Fitting a nanobody to a winged helix domain

A surface that mixes greasy and charged side chains poses two problems at once: a binder must cover the nonpolar groups closely, and it must compensate any charged group that it strips of water. The site considered here, on a winged helix DNA-binding domain-containing protein from Chloroflexota, is such a surface. Every structure below is computed, and every statement about binding is inferred from those models, with nothing measured.

The target sequence is: MSELNSVIHQPIRLQIMSLVTSLDGEMHIEFTYLQKILQVTAGNLGAHLRKLEDEGFISIQKTFLSRKPHTYIETTPLGHQAFAEHVAALADILQQTPITKLDESN

The starting nanobody is: EVQLVESGGGLVQPGRSLTLSCAASGFNVSIDRMGWYRQAPGKQRELVAAIFYELENYADSVKGRFTISRDNAKNSIYLQMNSLRPEDTALYYCAARRLYNPTYTYWGQGTQVTVSS

Here is the predicted structure of the unmutated complex.
């Protein structure tokens, strides 16, 4: 039975996981762009990223892109799986119905 | 209902250009992660280009030759393919991930691109 992930189930961390999982390691999102999207301070974002990194859900990479140093964030395989399970658990709580019945309630 | 419909494939000579289109019903191309993938016979499907917000990414093999774009009004994405090579021959798929549930990838049916002299 899937349960809500207490680390992911926080407003900012949920959004972080959604954004980086959309990239699936095939695209990169920089710290500054993530900060811009989420509209939070660098300190606040850094703290949330560290919590996710400590759980093994993301990887924080520092590299050169073009000619400048960049910090970018990727989901890990563990993070991808944890987020998928969290989304499934949340969907069950919110829907309490099979997915085919959602079309009728709209 | 969700639907990704590719078009624009065909047979072309090396060095020529093609534009692929993908109409994306049930998605929002301005916020959903959209992309083009390709699969050649006997090979794994690989990313060609992706667009997400203002971010674009390209496979190294197509960088400088291919350009992904989107038209929010038509809710469509495009792949401009220039300087086509025989190794670009593949079935090209439009793909989408919903921003709010990105763990599942939706796929179109694919459109064939064949580059041969």
């Amino acid at each position: 039975m899937s349960e809500l992930n207490s680390v992911i189930h926080q407003p900012i961390r949920l959004q972080i996981m959604s954004l980086v999982t959309s990239l699936d390691g095939e695209m990169h999102i920089e710290f500054t762009y993530l900060q811009k999207i989420l509209q939070v301070t660098a300190g606040n974002l850094g703290a949330h990223l560290r919590k996710l990194e400590d759980e093994g859900f993301i990887s924080i990479q520092k590299t050169f892109l073009s000619r400048k140093p960049h910090t970018y964030i990727e989901t890990t395989p563990l993070g991808h799986q944890a987020f998928a399970e969290h989304v499934a658990a949340l969907a069950d709580i919110l829907q309490q119905t099979p997915i085919t019945k959602l079309d009728e309630s709209n | 209902e969700v639907q990704l419909v590719e078009s624009g494939g065909g047979l072309v000579q090396p060095g020529r250009s093609l534009t692929l289109s993908c109409a994306a019903s049930g998605f929002n191309v301005s916020i959903d992660r959209m992309g083009w993938y390709r699969q050649a016979p006997g090979k794994q499907r690989e990313l060609v280009a992706a667009i997400f917000y203002e971010l674009e990414n390209y496979a190294d093999s197509v960088k400088g030759r291919f350009t992904i774009s989107r038209d929010n009004a038509k809710n469509s994405i495009y792949l401009q393919m220039n300087s086509l090579r025989p190794e670009d021959t593949a079935l090209y798929y439009c793909a989408a991930r919903r921003l709010y549930n990105p763990t599942y990838t939706y796929w179109g049916q694919g459109t064939q691109v064949t580059v041969s002299s």

Numbering runs sequentially along each chain, not by an antibody scheme. The target's helices present Leu19, Ser22, Leu23, Tyr33, Lys36 and Ile37, along with a patch around Phe83, while a loop carries Asp24, Glu26, Met27 and Ile29. The variants form a ranked series. Each step mutates the baseline, meaning the best design so far, and is judged against it.

The first step puts glutamate in place of both Ile51 and Tyr53 in the binder's CDR2 loop. Ile51 only grazes target Met27, whereas Tyr53 rests on target Leu19 and Tyr33. Predicted binding is weaker, and the starting design stays. No reliable bound structure emerges. Trading an aromatic ring for a charge beside nonpolar groups is a plausible cost, though the two mutations cannot be separated.

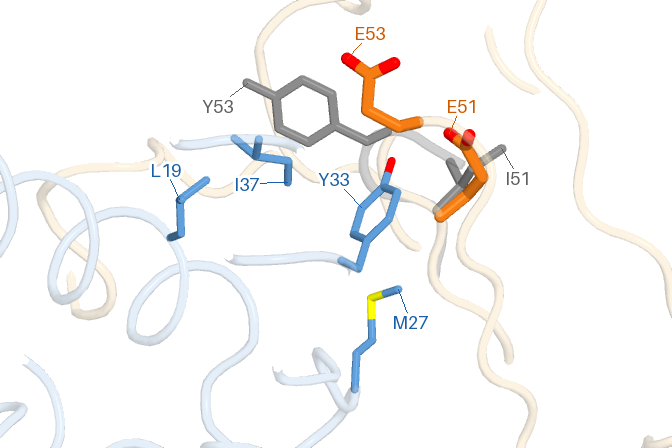
Glutamate in place of Ile51 and Tyr53 is overlaid on the baseline pose, with old side chains gray, new ones orange, and target Leu19, Met27, Tyr33 and Ile37 blue. Dashes in these pictures mark polar contacts in a single prediction; the text counts only contacts that most of the models share.

Next come leucine in place of Arg33 in CDR1 and glutamate in place of Arg97 in CDR3. Both arginines touch target Ser22 and form salt bridges with target Glu26, and Arg97 also pairs with target Asp24. The combination is predicted to be deleterious and is dropped. Its pose is uncertain, but removing two positive charges and adding a negative one probably suits the acidic loop poorly.

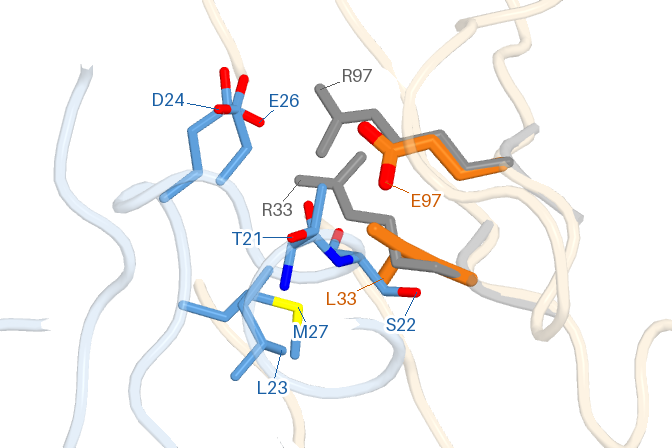
Leucine in place of Arg33 and glutamate in place of Arg97 are overlaid on the baseline pose near target Ser22, Asp24 and Glu26.

Alanine in place of Leu55 shortens a CDR2 side chain that lies against target Ile29 and Tyr33. This is expected to reduce affinity, so leucine stays. The variant cannot be placed with confidence; a lone methyl group is presumably too small to cover that hydrophobic patch.

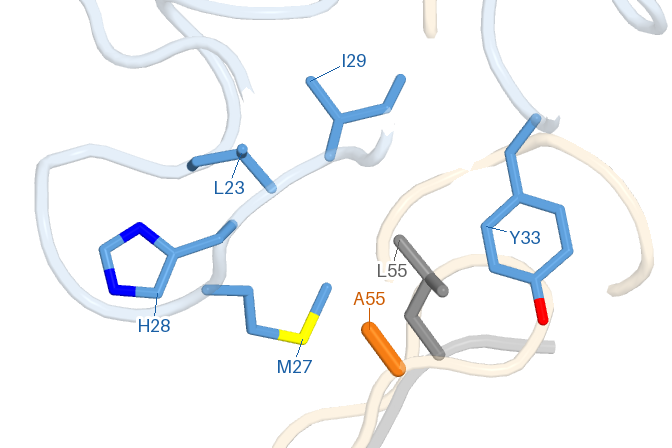
Alanine in place of Leu55 is shown with target Ile29 and Tyr33.

Leucine in place of Arg33 returns, now with tyrosine in place of Pro102 in CDR3. The arginine pairs with target Glu26, and the proline nestles among target Ser18, Thr21, Ser22 and Phe83. Predicted binding is weaker, leaving the baseline unchanged. Without a dependable pose, the lost salt bridge and crowding by the tyrosine both remain possible causes.

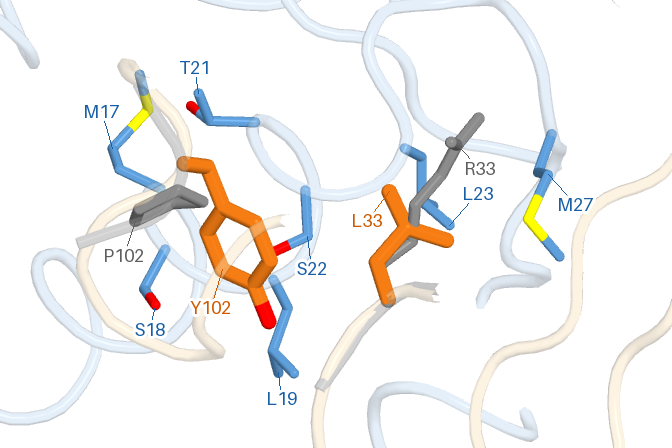
Leucine in place of Arg33 and tyrosine in place of Pro102 are overlaid on the baseline pose near target Ser18, Thr21 and Ser22.

The fifth step combines tryptophan in place of Ala50, a CDR2 residue touching target Met27, with tyrosine in place of Arg97, the partner of target Asp24 and Glu26. The pair is predicted to be deleterious and is set aside. No clear binding mode results. The indole may be too bulky, and tyrosine cannot replace the salt bridges.

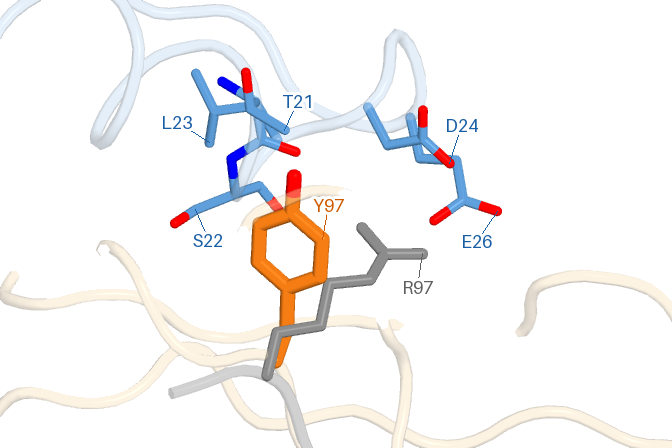
Tyrosine in place of Arg97 is overlaid on the baseline pose beside target Ser22, Asp24 and Glu26.

The next variant has isoleucine in place of both Glu56 in CDR2 and Leu99 in CDR3. Glu56 just brushes target Met27, and Leu99 hydrogen-bonds through its backbone to target Ser18. Predicted binding is stronger, and both mutations enter the baseline. The isoleucines keep those same contacts, while binder Asn101 gains one with target Val87. The contacts at the mutated positions do not explain the gain.

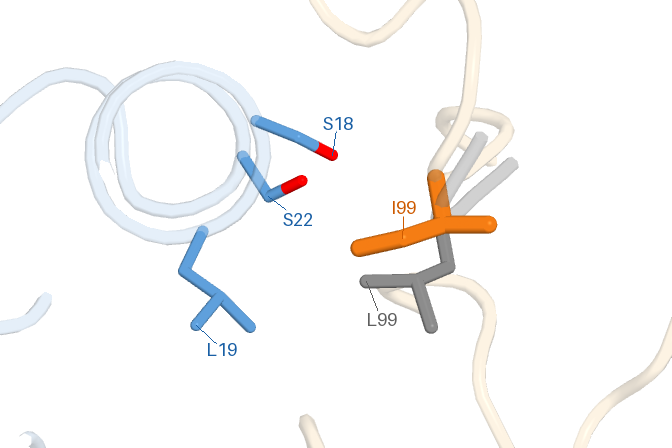
Isoleucine in place of Leu99 appears with target Ser18, Leu19 and Ser22.

Methionine in place of Ala50 is then paired with lysine in place of Arg97. The alanine touches only target Met27; the arginine bridges to target Asp24 and Glu26 and hydrogen-bonds to the backbone of target Ser22. Together the mutations are expected to enhance affinity, and both are carried forward. Met50 reaches target Leu23 as well as Met27, and Lys97 lies against target Ser22 and keeps the Asp24 salt bridge. Target Met27 also gains contact with binder Leu55 and loses it with binder Phe52. Fuller hydrophobic packing may outweigh the lost polar bonds, although neither mutation is tested alone.

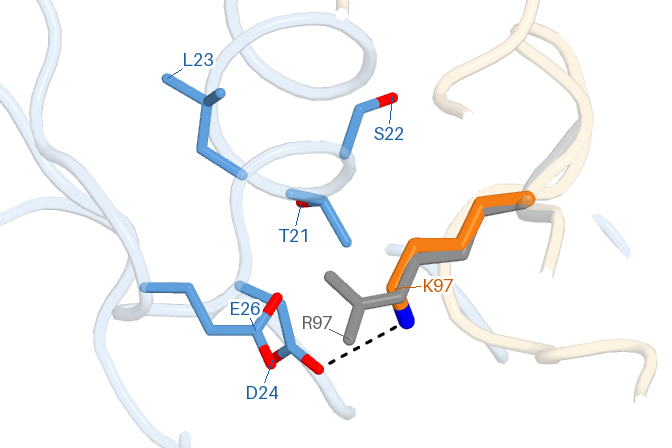
Lysine in place of Arg97 is shown with target Ser22, Asp24 and Glu26.

Leucine in place of Met50 alters the side chain now lying on target Leu23 and Met27. The mutation is predicted to be beneficial and joins the baseline. Leu50 sits against target Glu26 and Met27, and its neighbours adjust: binder Arg33 gains a hydrogen bond to the backbone of target Leu23, and both it and binder Phe52 now contact Met27. A few contacts lapse, including that of binder Leu47 with Glu26. The branched, less flexible leucine probably lets this cluster fit more snugly.

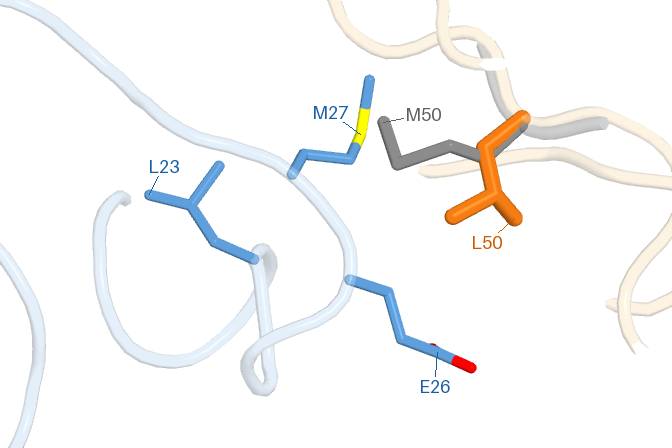
Leucine in place of Met50 appears with target Leu23, Glu26 and Met27.

The ninth step puts tryptophan in place of Glu54 in CDR2. This glutamate leans on target Tyr33, hydrogen-bonds to it through the backbone, and forms a salt bridge with target Lys36. Predicted binding is much weaker, so glutamate is retained. No trustworthy pose is found, and the likely costs are the lost charge pair and the added bulk.

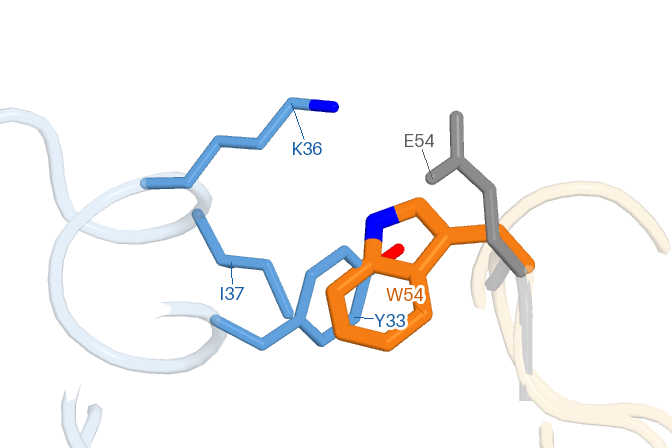
Tryptophan in place of Glu54 is overlaid on the baseline pose by target Tyr33, Lys36 and Ile37.

Arginine in place of Tyr53 exchanges a binder ring that, in this baseline, contacts target Leu19, Tyr33 and Ile37. It is expected to reduce affinity sharply and is not kept. Arg53 only skims Tyr33 and Ile37, and binder Glu54 loses its backbone hydrogen bond. A flexible, charged chain seems a poor substitute for a flat ring on this nonpolar surface.

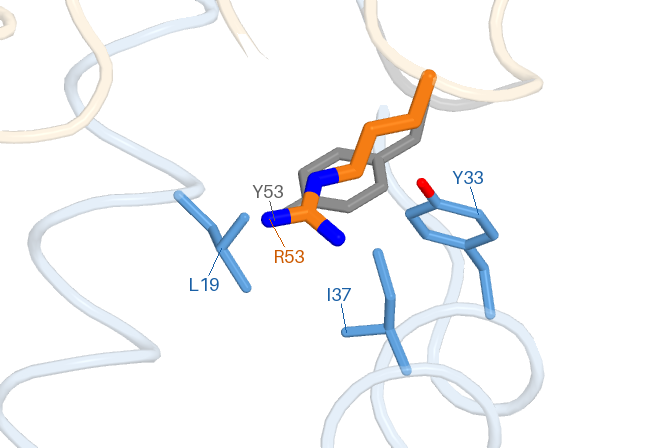
Arginine in place of Tyr53 is shown with target Leu19, Tyr33 and Ile37.

Valine in place of Leu50 removes one carbon from the binder side chain touching target Glu26 and Met27. The change is predicted to be deleterious, and leucine remains. Val50 reaches only Met27. Binder Arg33 gains a salt bridge to target Asp24 but loses its hold on target Leu23 and Met27. Valine is probably too short to support the arrangement that leucine allows.

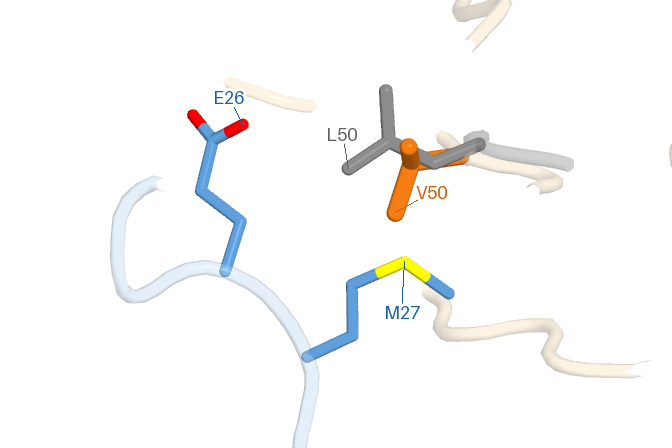
Valine in place of Leu50 appears beside target Glu26 and Met27.

The following step sets valine in place of Tyr53 and tyrosine in place of Leu55. Between them, the original residues cover target Leu19, Ile29, Tyr33 and Ile37. Predicted binding is far weaker, and the baseline stands. The model settles on no convincing complex. An aromatic and an aliphatic side chain are still present, which suggests that the shape at each position matters.

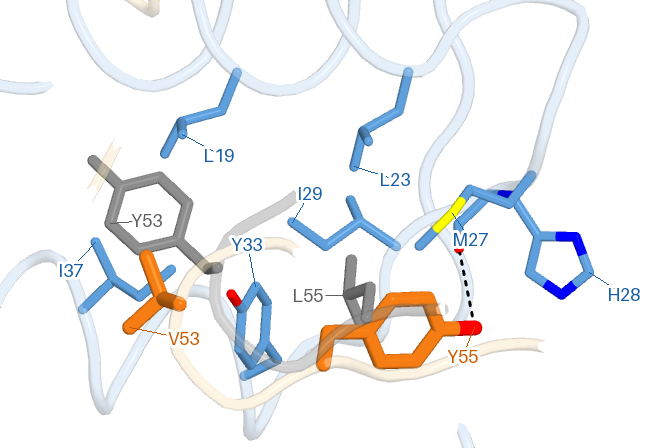
Valine in place of Tyr53 and tyrosine in place of Leu55 are shown with target Leu19, Ile29, Tyr33 and Ile37.

Arginine in place of Tyr53 now accompanies leucine in place of Thr103 in CDR3. The tyrosine lies on target Leu19, Tyr33 and Ile37, and the threonine on target His80 and Ala84. The pair is predicted to be strongly deleterious and is discarded. Leu103 contacts target Phe83, Ala84 and Val87, but Arg53 misses Leu19, and binder Arg33 loses its hydrogen bond to target Leu23. Given its effect alone, the new arginine could account for the decline, leaving the leucine's contribution unclear.

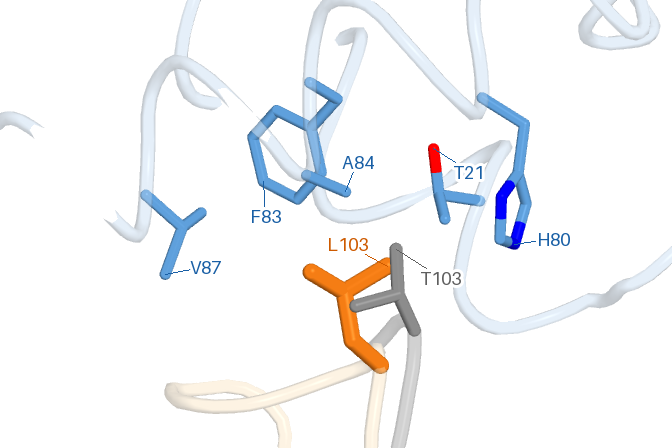
Leucine in place of Thr103 appears with target His80, Phe83, Ala84 and Val87.

Another variant carries serine in place of Gly26 in CDR1 and arginine in place of Glu54. The glycine has no steady contact with the target, while the glutamate pairs with target Lys36. These mutations are expected to reduce affinity greatly, and neither is adopted. The pose is unresolved, but a positive charge facing the lysine is the likelier cause.

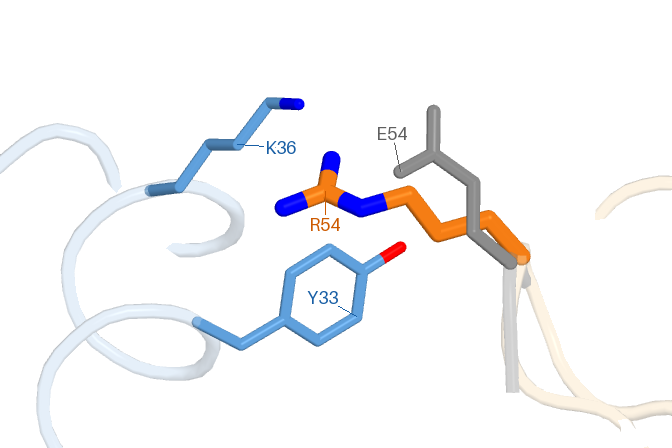
Arginine in place of Glu54 is overlaid on the baseline pose near target Tyr33 and Lys36.

Arginine in place of Glu54 is also tried with phenylalanine in place of Thr103, changing the binder residues that meet target Tyr33 and Lys36 and target His80 and Ala84, respectively. Predicted binding is much weaker, so the baseline holds. Arg54 keeps the Tyr33 contacts but brings its charge close to Lys36, which supports repulsion as an explanation. Phe103 adds contacts with target Thr21 and Phe83, yet any benefit appears too small to compensate.

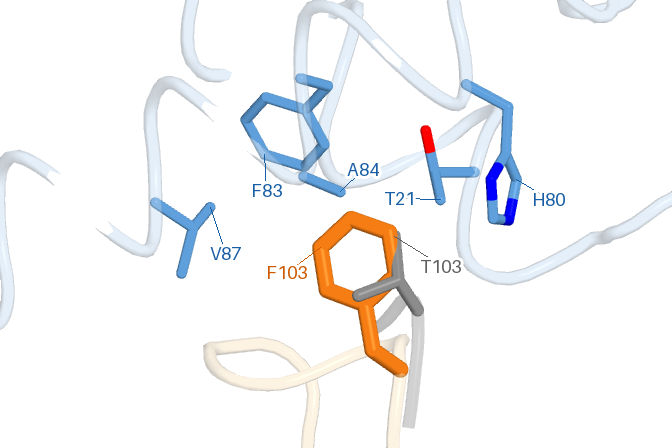
Phenylalanine in place of Thr103 is shown with target Thr21, His80, Phe83 and Ala84.

Glutamine in place of Leu55 puts an amide of similar size where the binder meets target Ile29 and Tyr33. It is predicted to be severely deleterious and is rejected. No bound geometry can be trusted here. Taken with the alanine result, this implies that the position needs hydrophobic character as well as size.

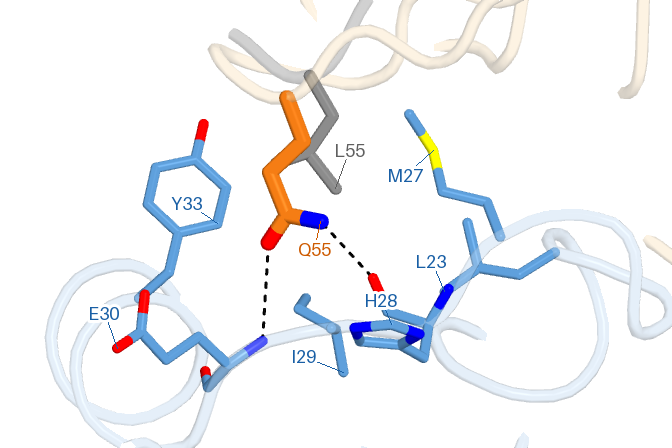
Glutamine in place of Leu55 appears with target Met27, Ile29 and Tyr33.

In CDR3, phenylalanine in place of Pro102 comes with glutamine in place of Thr103. The proline touches target Ser18, Thr21, Ser22 and Phe83, and the threonine touches target His80 and Ala84. A large reduction in affinity is expected, and both original residues stay. The variant has no well-defined pose. Losing proline may loosen the loop, or the larger side chains may not fit.

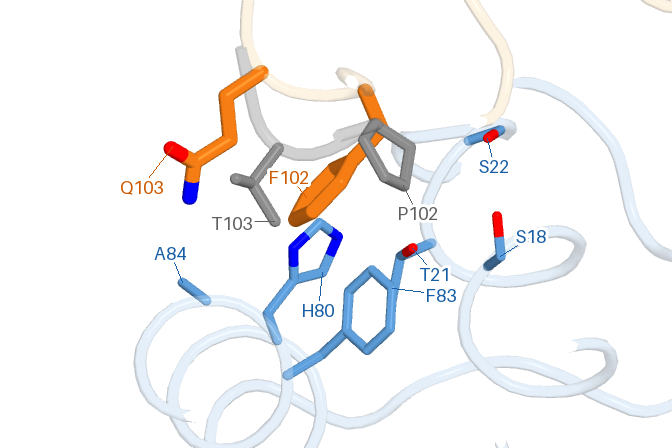
Phenylalanine in place of Pro102 and glutamine in place of Thr103 are shown with target Ser18, Thr21, Ser22, His80, Phe83 and Ala84.

Arginine in place of Glu54 and aspartate in place of Leu55 change adjacent binder residues that share target Tyr33 and reach target Lys36 and Ile29, respectively. Predicted binding is far weaker, and the baseline is unchanged. The nanobody takes a different pose, in which Arg54 pairs with target Glu30 and Asp55 touches target Met27 and hydrogen-bonds to target His28. These new polar bonds apparently do not repay the loss of the original fit.

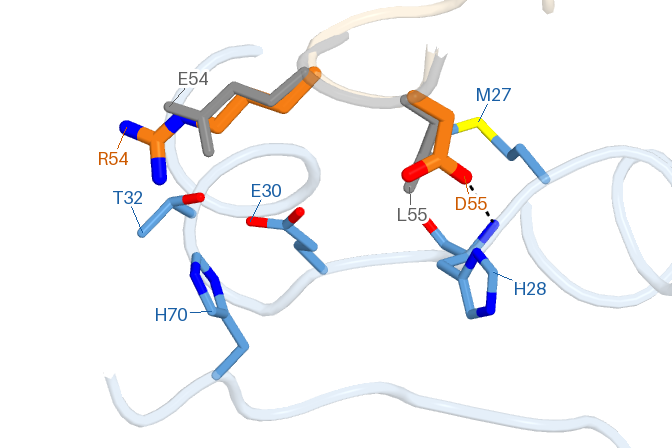
Arginine in place of Glu54 and aspartate in place of Leu55 appear near target Met27, His28 and Glu30, with the baseline binder overlaid on the new pose.

The best design overall is the one from the eighth step, carrying Leu50, Ile56, Lys97 and Ile99. Its predicted binding is far stronger than that of the start, and its interface is modelled with moderate confidence.

Its sequence is: EVQLVESGGGLVQPGRSLTLSCAASGFNVSIDRMGWYRQAPGKQRELVALIFYELINYADSVKGRFTISRDNAKNSIYLQMNSLRPEDTALYYCAAKRIYNPTYTYWGQGTQVTVSS

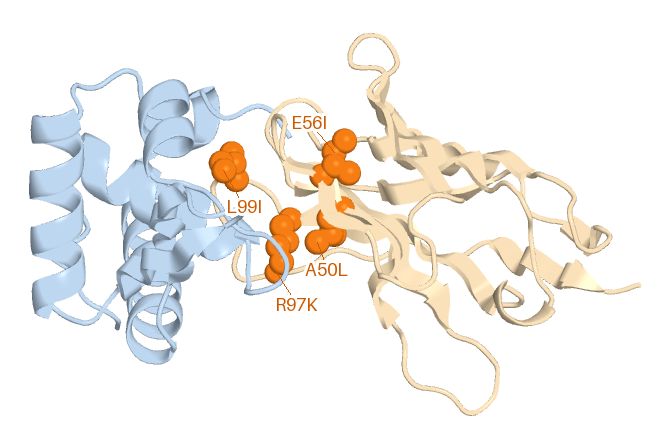
The whole final complex shows the target in pale blue and the binder in pale orange, with side chains that differ from the start as orange spheres.

Against this target, the predictions favor a closely fitted hydrophobic CDR2 flanked by complementary charges. Binder position 50 does best with leucine against target Met27, ahead of methionine and valine. Binder Phe52 and Tyr53 lay aromatic rings over target Leu19 and its neighbours, and binder Leu55 covers target Ile29 and Tyr33. Around them, the models favor glutamate at binder position 54 facing target Lys36, and positive charges at binder positions 33 and 97 facing target Glu26 and Asp24. In CDR3, the compact Pro102 and Thr103 cover the patch around target Phe83, although the evidence for them, as for positions 33 and 97, comes only from paired mutations.

The predictions argue against charge at binder position 53, a tiny or polar side chain at 55, arginine or tryptophan at 54, and removal of the positive charges that face the acidic loop. They also suggest that extra contacts near target Phe83 do not make up for a chemical mismatch in CDR2.